Target, an HTH iclR-type domain-containing protein from Microbacteriaceae: MADLSCLELQLALNTVEGVELMRALDSGPLTLSDLGRHTGVDVLPLARITRTLMGYGVLVRRQNGEYARTDISAREAVAH

Starting antibody Fv, numbered sequentially along each chain: VH: QVQLQQSGAELVKPGASVKLSCKASGYTFTDYPINWVRQRPEQGLEWIGWIVPRNGKTQYNEKFKGKATLTTDTSSSTAYMQLSRLTSEDSAVYFCARFDYPRMKVYWGQGTLVTVSA VL: DIVMTQSPATLSVTPGDRVSLSCRASQSIGTRLHWYQQKSHESPRLLIKYAGQLASGIPSRFSGSGSGSDFTLSINSVEPEDVGVYYCQNDATWTLTFGAGTKLELK

The two are predicted to dock like this:
């Protein structure tokens, strides 16, 4: 049985907003406003999703404010 | 290849509304936002707003709130802009565009001339 | 909103001249500044992205420089085909803003 933190990751990644955020990042690092323009996700949900994905090591926030995918895939994060 | 094909020129009277179209091809329409830009004679380019086709979310330049309404029809891969309560100051060329980040590729429609004449 | 100020409004040149066009932002925008060329009766064409990166298919006589709030577009040897209006544009925030443009014309 997944713990509560693993369940939270699965919920973030299985939403339309999470899927669209991860797809937008396929082309490279994006700022929060770039993510908003690409996805149409409002700033509060967007901040929550990015925070969750950073907590699981799926995203990293660079010093310039850009968000980037790490080498850890969503499936790898959930399995561990 | 990405193309944005805009509807033809419009000649309309003051007080009327007009709905301009921008048909996208060569890519998955729901994956990218569509921006709209106005160009009045001798005043340059003005950003009007963007729309995300997948969920219908919009962001408007404050100047155009109440003037412009952005919509899409995903089944026809077409973005629309309705302009309401037209005046002569709305006479311009209107462009649709797709701005790609982070690579910053830009795809422009050919523009639609709107002329508001009494 | 971030105001983009371009100067000069009009620049008259002779082919072969080296020219520079100025764009200033009302606040720091880092390198979130792009340059477009628009020829008569055409859609805008991206020339320079992210302040200094040449867009695909753009001749090397075009270059961009600057960061923060002061930016320059340079043409190191103007050709007759370069006639048109040049716009800077920022996208550092959730909205987009264009400058008023610099018209480049031949003497």

Binding was never measured; all structures and effects here came from computational prediction.

## Mutant 1: heavy D31F

With heavy D31F, in CDR-H1, the predicted strength of binding grew, and this mutant became the current lead. The aspartate had only grazed target R23 and H38, whereas the phenylalanine lay against R23, plausibly because an aromatic face suits arginine's flat, charged end. Nearby, heavy R54 and N55 gained hydrogen bonds to the backbone of target T39 and G40, respectively, and R54 no longer sat near the like charge of R23.

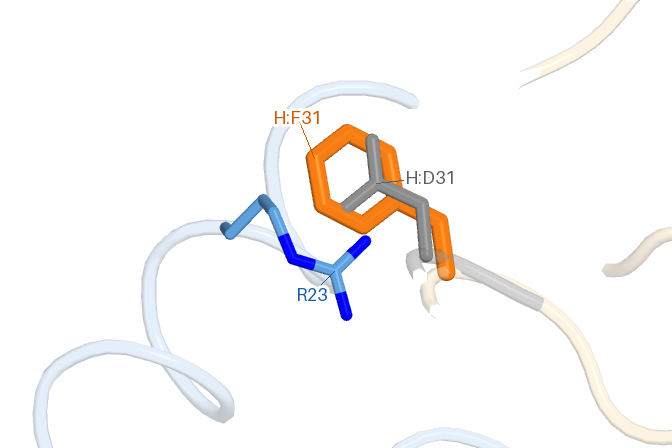
Heavy D31F beside target R23, with the old side chain gray, the new one orange and the target blue. In every panel, a dashed line is a polar contact in that particular model; a bond that most other predictions lack is treated as absent in the text.

## Mutant 2: light R32L

For light R32L, in CDR-L1, predicted affinity fell far below that of the current lead. The arginine had formed a salt bridge with target D34, despite lying near the positive target R37. Leucine could not supply that bridge, which may explain why the complex could not be modelled reliably.

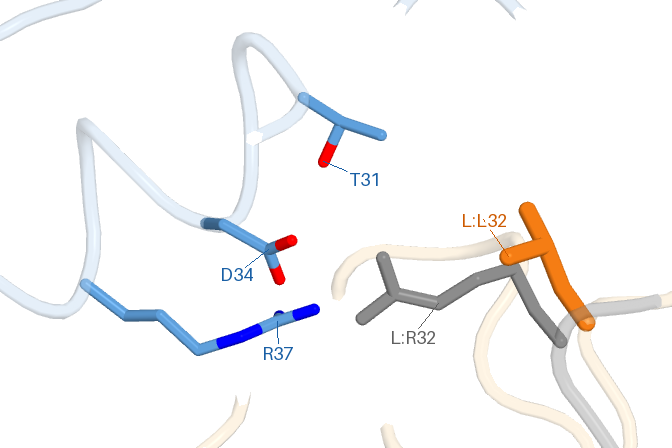
Light R32L, overlaid on the current lead's pose, with target T31, D34 and R37.

## Mutant 3: heavy K105S

Heavy K105S, in CDR-H3, was predicted to be neither a stronger nor a weaker binder than the current lead, and was not kept. Neither lysine nor serine touched the target consistently, so the lost length and charge apparently mattered little.

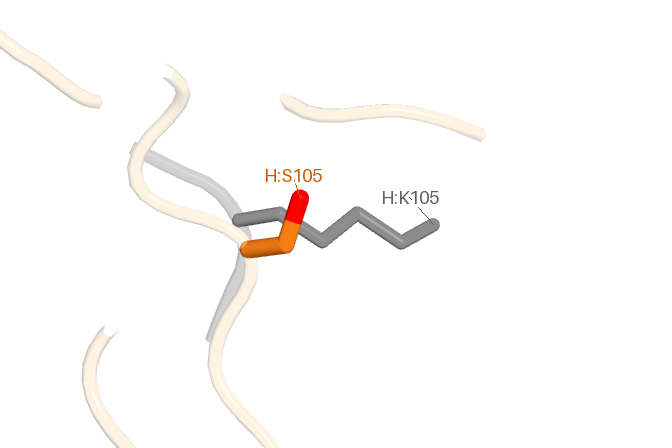
Heavy K105S, with no target residue close enough to show.

## Mutant 4: light T93S

Light T93S, in CDR-L3, was computed to be neutral for binding and was set aside. Both residues hydrogen-bonded to target R37 through the backbone, so threonine's extra methyl group seemed dispensable.

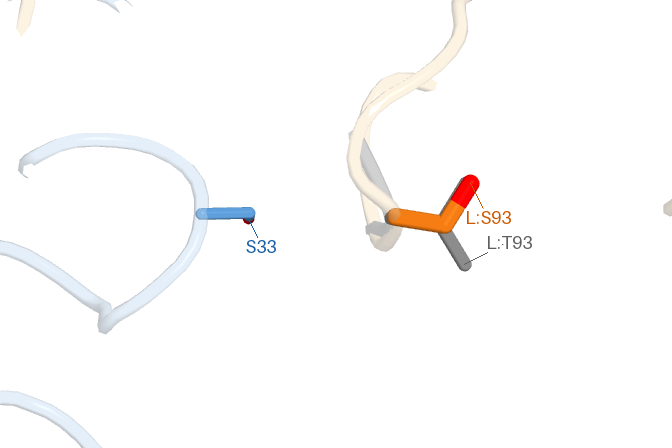
Light T93S near target S33.

## Mutant 5: light D91F

Light D91F, in CDR-L3, left the modelled hold on the target far looser than the current lead's. The aspartate had made a backbone hydrogen bond with target R37, while the mutant had no dependable placement. The ring may have crowded R37, and it also removed a negative charge near that arginine.

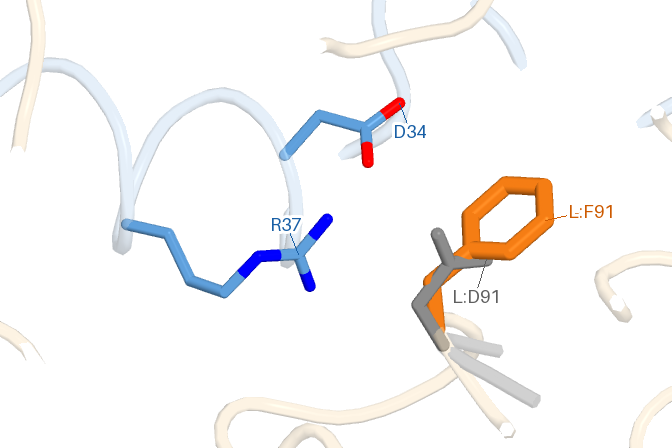
Light D91F with target D34 and R37.

## Mutant 6: heavy Y101F

Heavy Y101F, in CDR-H3, was likely a setback for predicted binding, and the current lead stood. The tyrosine had rested against target D34 and H38. Phenylalanine still met D34 and made a backbone hydrogen bond with H38, so the contacts did not explain the cost of removing the hydroxyl.

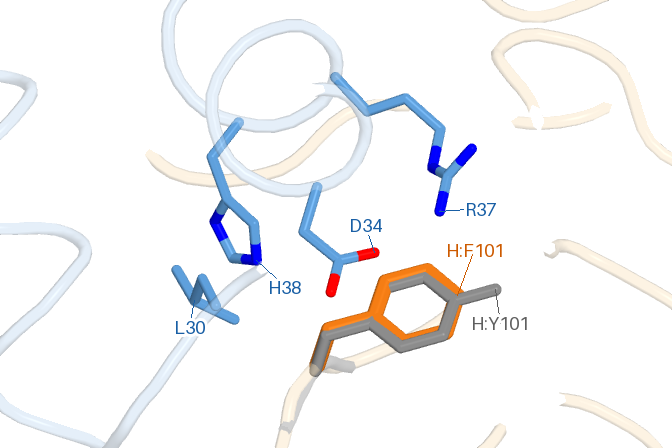
Heavy Y101F among target L30, D34, R37 and H38.

## Mutant 7: heavy P102D

With heavy P102D, in CDR-H3, the computed strength of binding shrank sharply. The proline had nestled against target S27, G28 and L30, where a helix gives way to a loop. Aspartate yielded no trustworthy complex, perhaps because this uncharged patch offered nothing to compensate for burying a carboxylate.

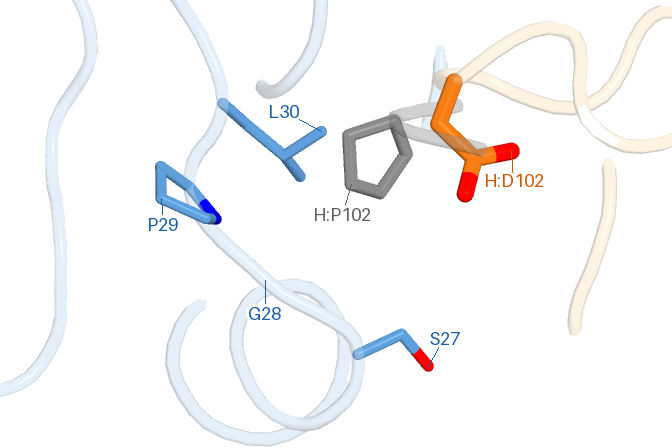
Heavy P102D facing target S27, G28, P29 and L30.

## Mutant 8: light D91R

For light D91R, expected affinity dropped steeply relative to the current lead. With no reliable binding mode, the backbone hydrogen bond to target R37 could not be confirmed. Like phenylalanine, arginine added bulk and removed the acid, and it may also have repelled R37.

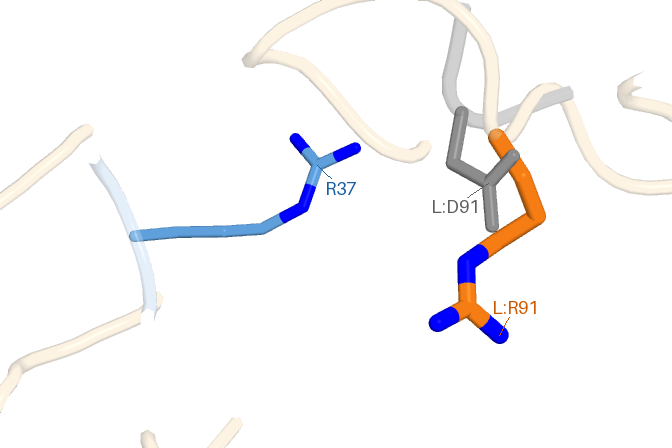
Light D91R, overlaid on the current lead's pose, beside target R37.

## Mutant 9: light L96Y

Light L96Y, in CDR-L3, was predicted to be a weaker binder than the current lead. Leucine had only brushed target R37, whereas tyrosine pressed against it and added a hydrogen bond. The added contacts did not account for the decline, though the larger ring may have disturbed the fit around R37.

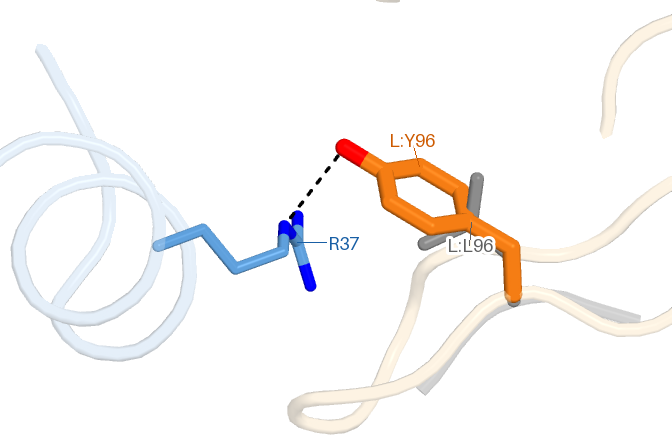
Light L96Y next to target R37.

## Mutant 10: light R32M

Light R32M was computed to be highly unfavorable for binding, and the model could not settle on a complex. Methionine kept much of arginine's length and flexibility but could not form the salt bridge with target D34. Together with the leucine result, this suggested that the charge was what counted.

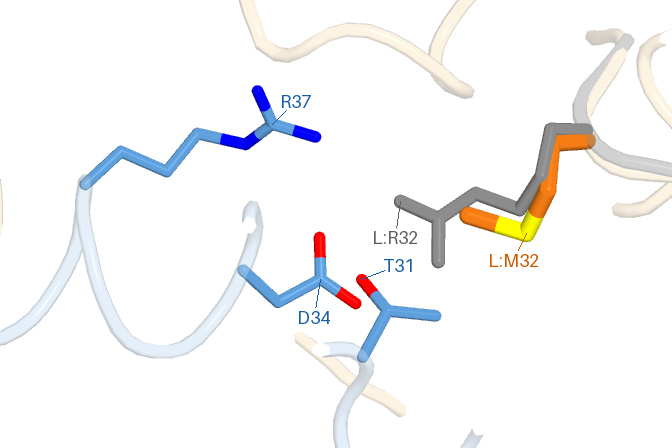
Light R32M, overlaid on the current lead's pose, with target T31, D34 and R37.

## Mutant 11: heavy P102S

Heavy P102S left the predicted hold on the target about as it was, and the current lead kept its proline. Serine retained the contacts with target S27 and L30 but not G28. Elsewhere, heavy P33 picked up target H38, and light W94 lost target L46. A small, neutral side chain apparently sufficed without proline's rigid ring.

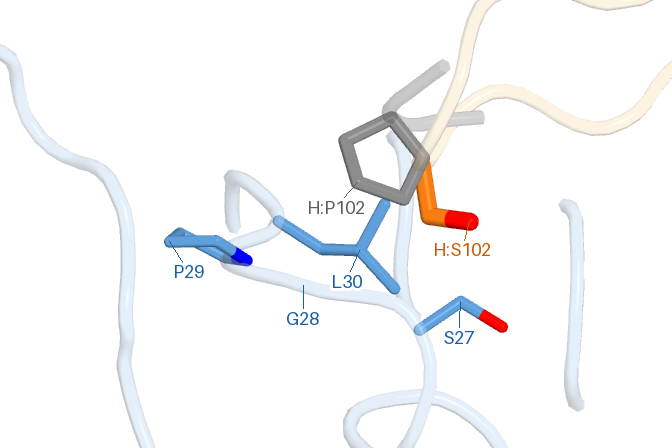
Heavy P102S facing target S27, G28, P29 and L30.

## Mutant 12: heavy P102E

Heavy P102E was likely a major setback for modelled binding. Proline's fit against target S27, G28 and L30 gave way to an unresolved pose. As with aspartate, the patch probably could not accommodate an acid, and the longer side chain brought no rescue.

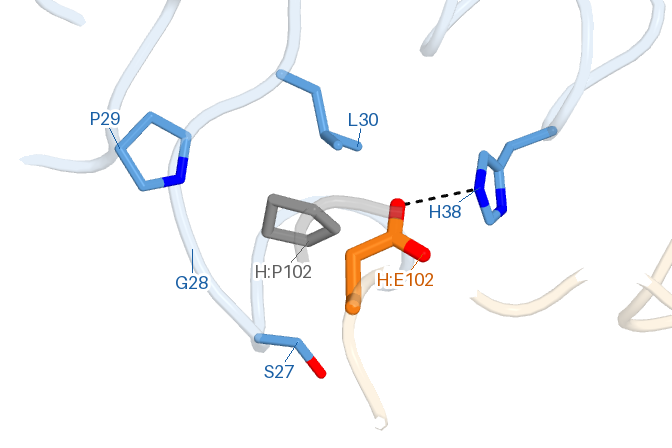
Heavy P102E with target S27, G28, P29, L30 and H38.

## Mutant 13: heavy P33R

With heavy P33R, in CDR-H1, the predicted strength of binding shrank drastically. Proline had sat against target R37, and the mutant could not be placed with confidence. A long, positive side chain there would be expected both to crowd and to repel R37.

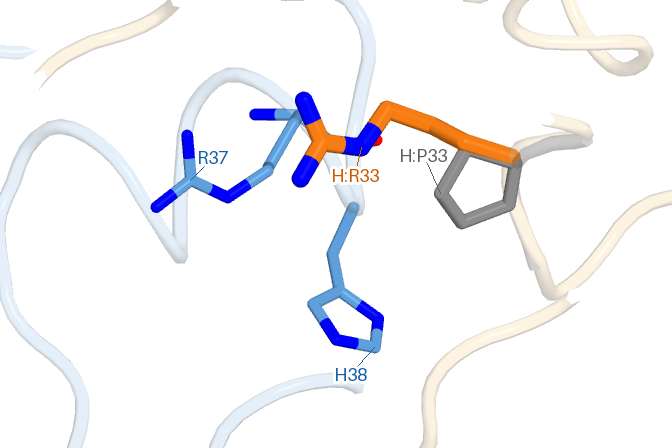
Heavy P33R, overlaid on the current lead's pose, with target R37 and H38.

## Mutant 14: heavy P102I

For heavy P102I, computed affinity fell far short of the current lead's. No credible arrangement replaced proline's contacts with target S27, G28 and L30. Isoleucine is uncharged, so its branched bulk was the likelier problem, suggesting that this site limited size as well.

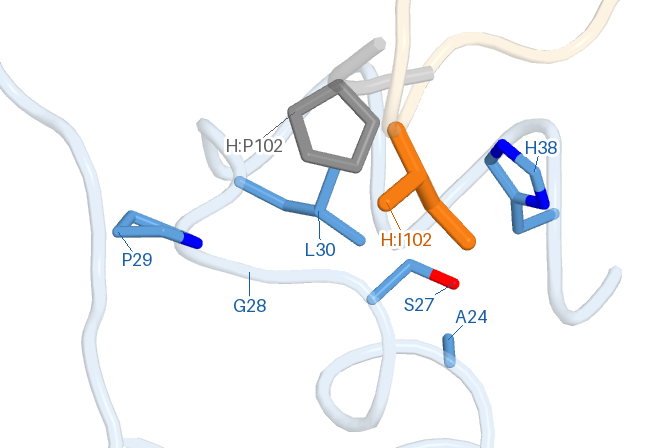
Heavy P102I with target A24, S27, G28, P29, L30 and H38.

## Mutant 15: heavy P102Y

Heavy P102Y was predicted to be a much weaker binder than the current lead. Tyrosine kept target S27 and G28 but traded L30 for P29. Heavy P33 and V52 gained contact with target H38, while heavy R54 and N55 lost their hydrogen bonds to the target backbone, and R54 again lay near target R23. The large ring seemed to have shifted the wider interface.

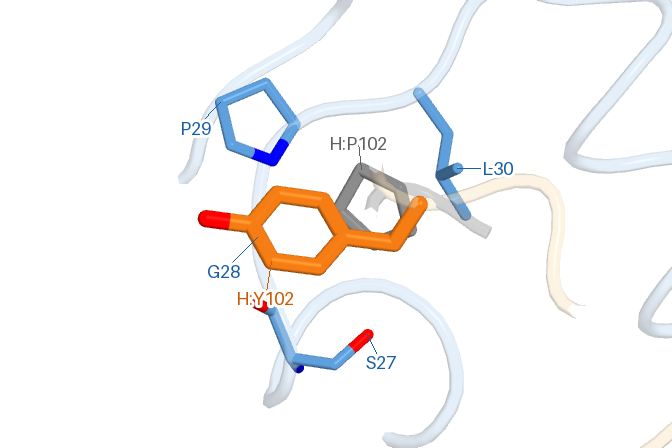
Heavy P102Y facing target S27, G28, P29 and L30.

## Mutant 16: light D91Y

Light D91Y was modelled as strongly unfavorable for binding. The aspartate's backbone hydrogen bond with target R37 again gave way to an uncertain pose. All the replacements tried here were larger and lacked the negative charge, so crowding and electrostatics could not be separated.

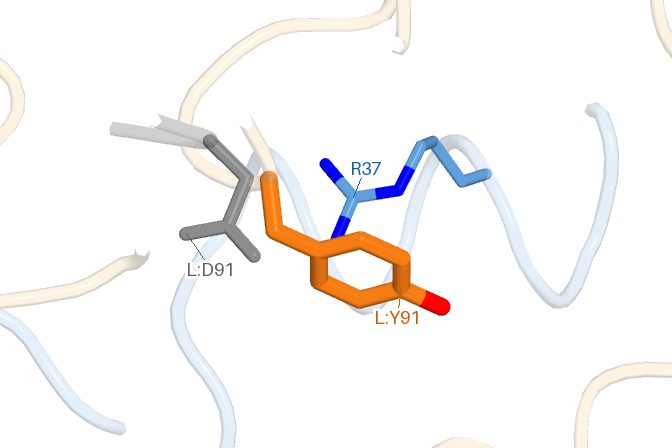
Light D91Y beside target R37.

## Mutant 17: heavy P33A

Heavy P33A left the predicted hold on the target tighter, and this mutant became the current lead, with heavy F31 retained. Proline had leaned on target R37, whereas alanine scarcely reached it. Added contact was therefore not the explanation. Given the arginine result, a smaller residue may have left R37 more room, or losing proline may have relaxed CDR-H1.

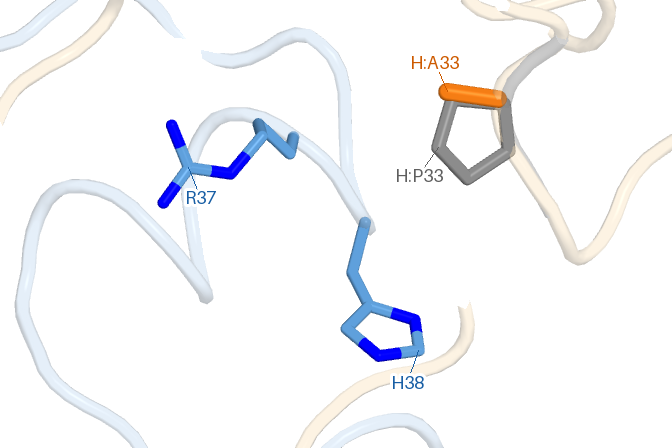
Heavy P33A with target R37 and H38.

## Mutant 18: heavy F31D

Heavy F31D, restoring the original aspartate, was likely a setback for predicted binding and was dropped. The ring's contact with target R23 became a salt bridge. Heavy R54 gained a salt bridge with target E20, and heavy N55 replaced R54 in hydrogen-bonding to the backbone of target T39. Even so, phenylalanine was preferred, as in the first mutant, possibly because exposed ion pairs gain little over their interactions with water.

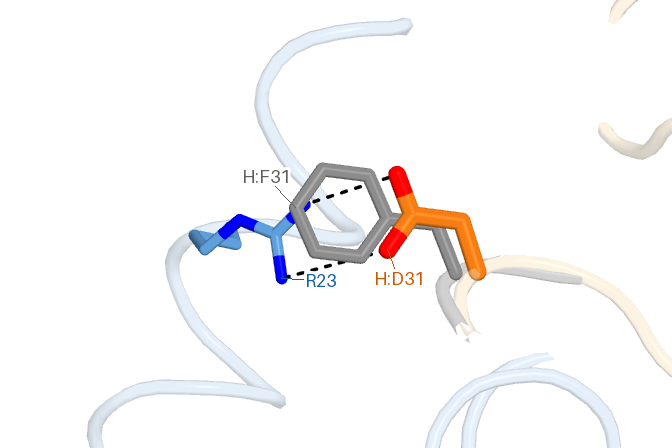
Heavy F31D beside target R23.

## What the predictions favored

The best design carried heavy D31F and P33A. It was predicted to bind far better than the starting Fv, with moderate confidence in the modelled interface.

Final sequence: VH: QVQLQQSGAELVKPGASVKLSCKASGYTFTFYAINWVRQRPEQGLEWIGWIVPRNGKTQYNEKFKGKATLTTDTSSSTAYMQLSRLTSEDSAVYFCARFDYPRMKVYWGQGTLVTVSA VL: DIVMTQSPATLSVTPGDRVSLSCRASQSIGTRLHWYQQKSHESPRLLIKYAGQLASGIPSRFSGSGSGSDFTLSINSVEPEDVGVYYCQNDATWTLTFGAGTKLELK

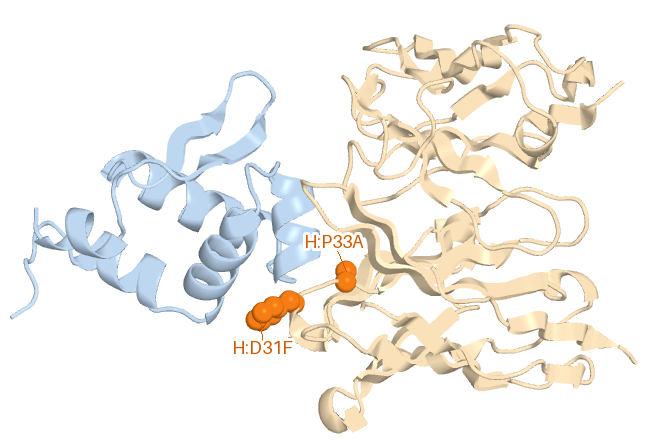
The final complex, with the target pale blue, the binder pale orange and the side chains that differ from the start as orange spheres.

The modelled interface centered on target R37, surrounded by heavy W50, V52 and Y101 and hydrogen-bonded to the backbone at light D91 and T93. Around it, the predictions favored a small residue at heavy 33, aspartate at light 91 and leucine over tyrosine at light 96. They also favored arginine at light 32 to pair with target D34, phenylalanine at heavy 31 against target R23, and tyrosine at heavy 101. Heavy 102, facing target S27 to L30, called for something compact and neutral, either proline or serine. Serine was also tolerated at light 93 and heavy 105.

Other contacts were never tested by mutation. Heavy Y32 met target H38, heavy R54 and N55 bonded to the backbone of target T39 and G40, heavy K57 paired with target D42, and light W94 covered target S33, G36, V43 and L46.

The predictions argued against bulk or positive charge beside target R37, acids or large side chains at heavy 102, and losing the salt bridge to target D34.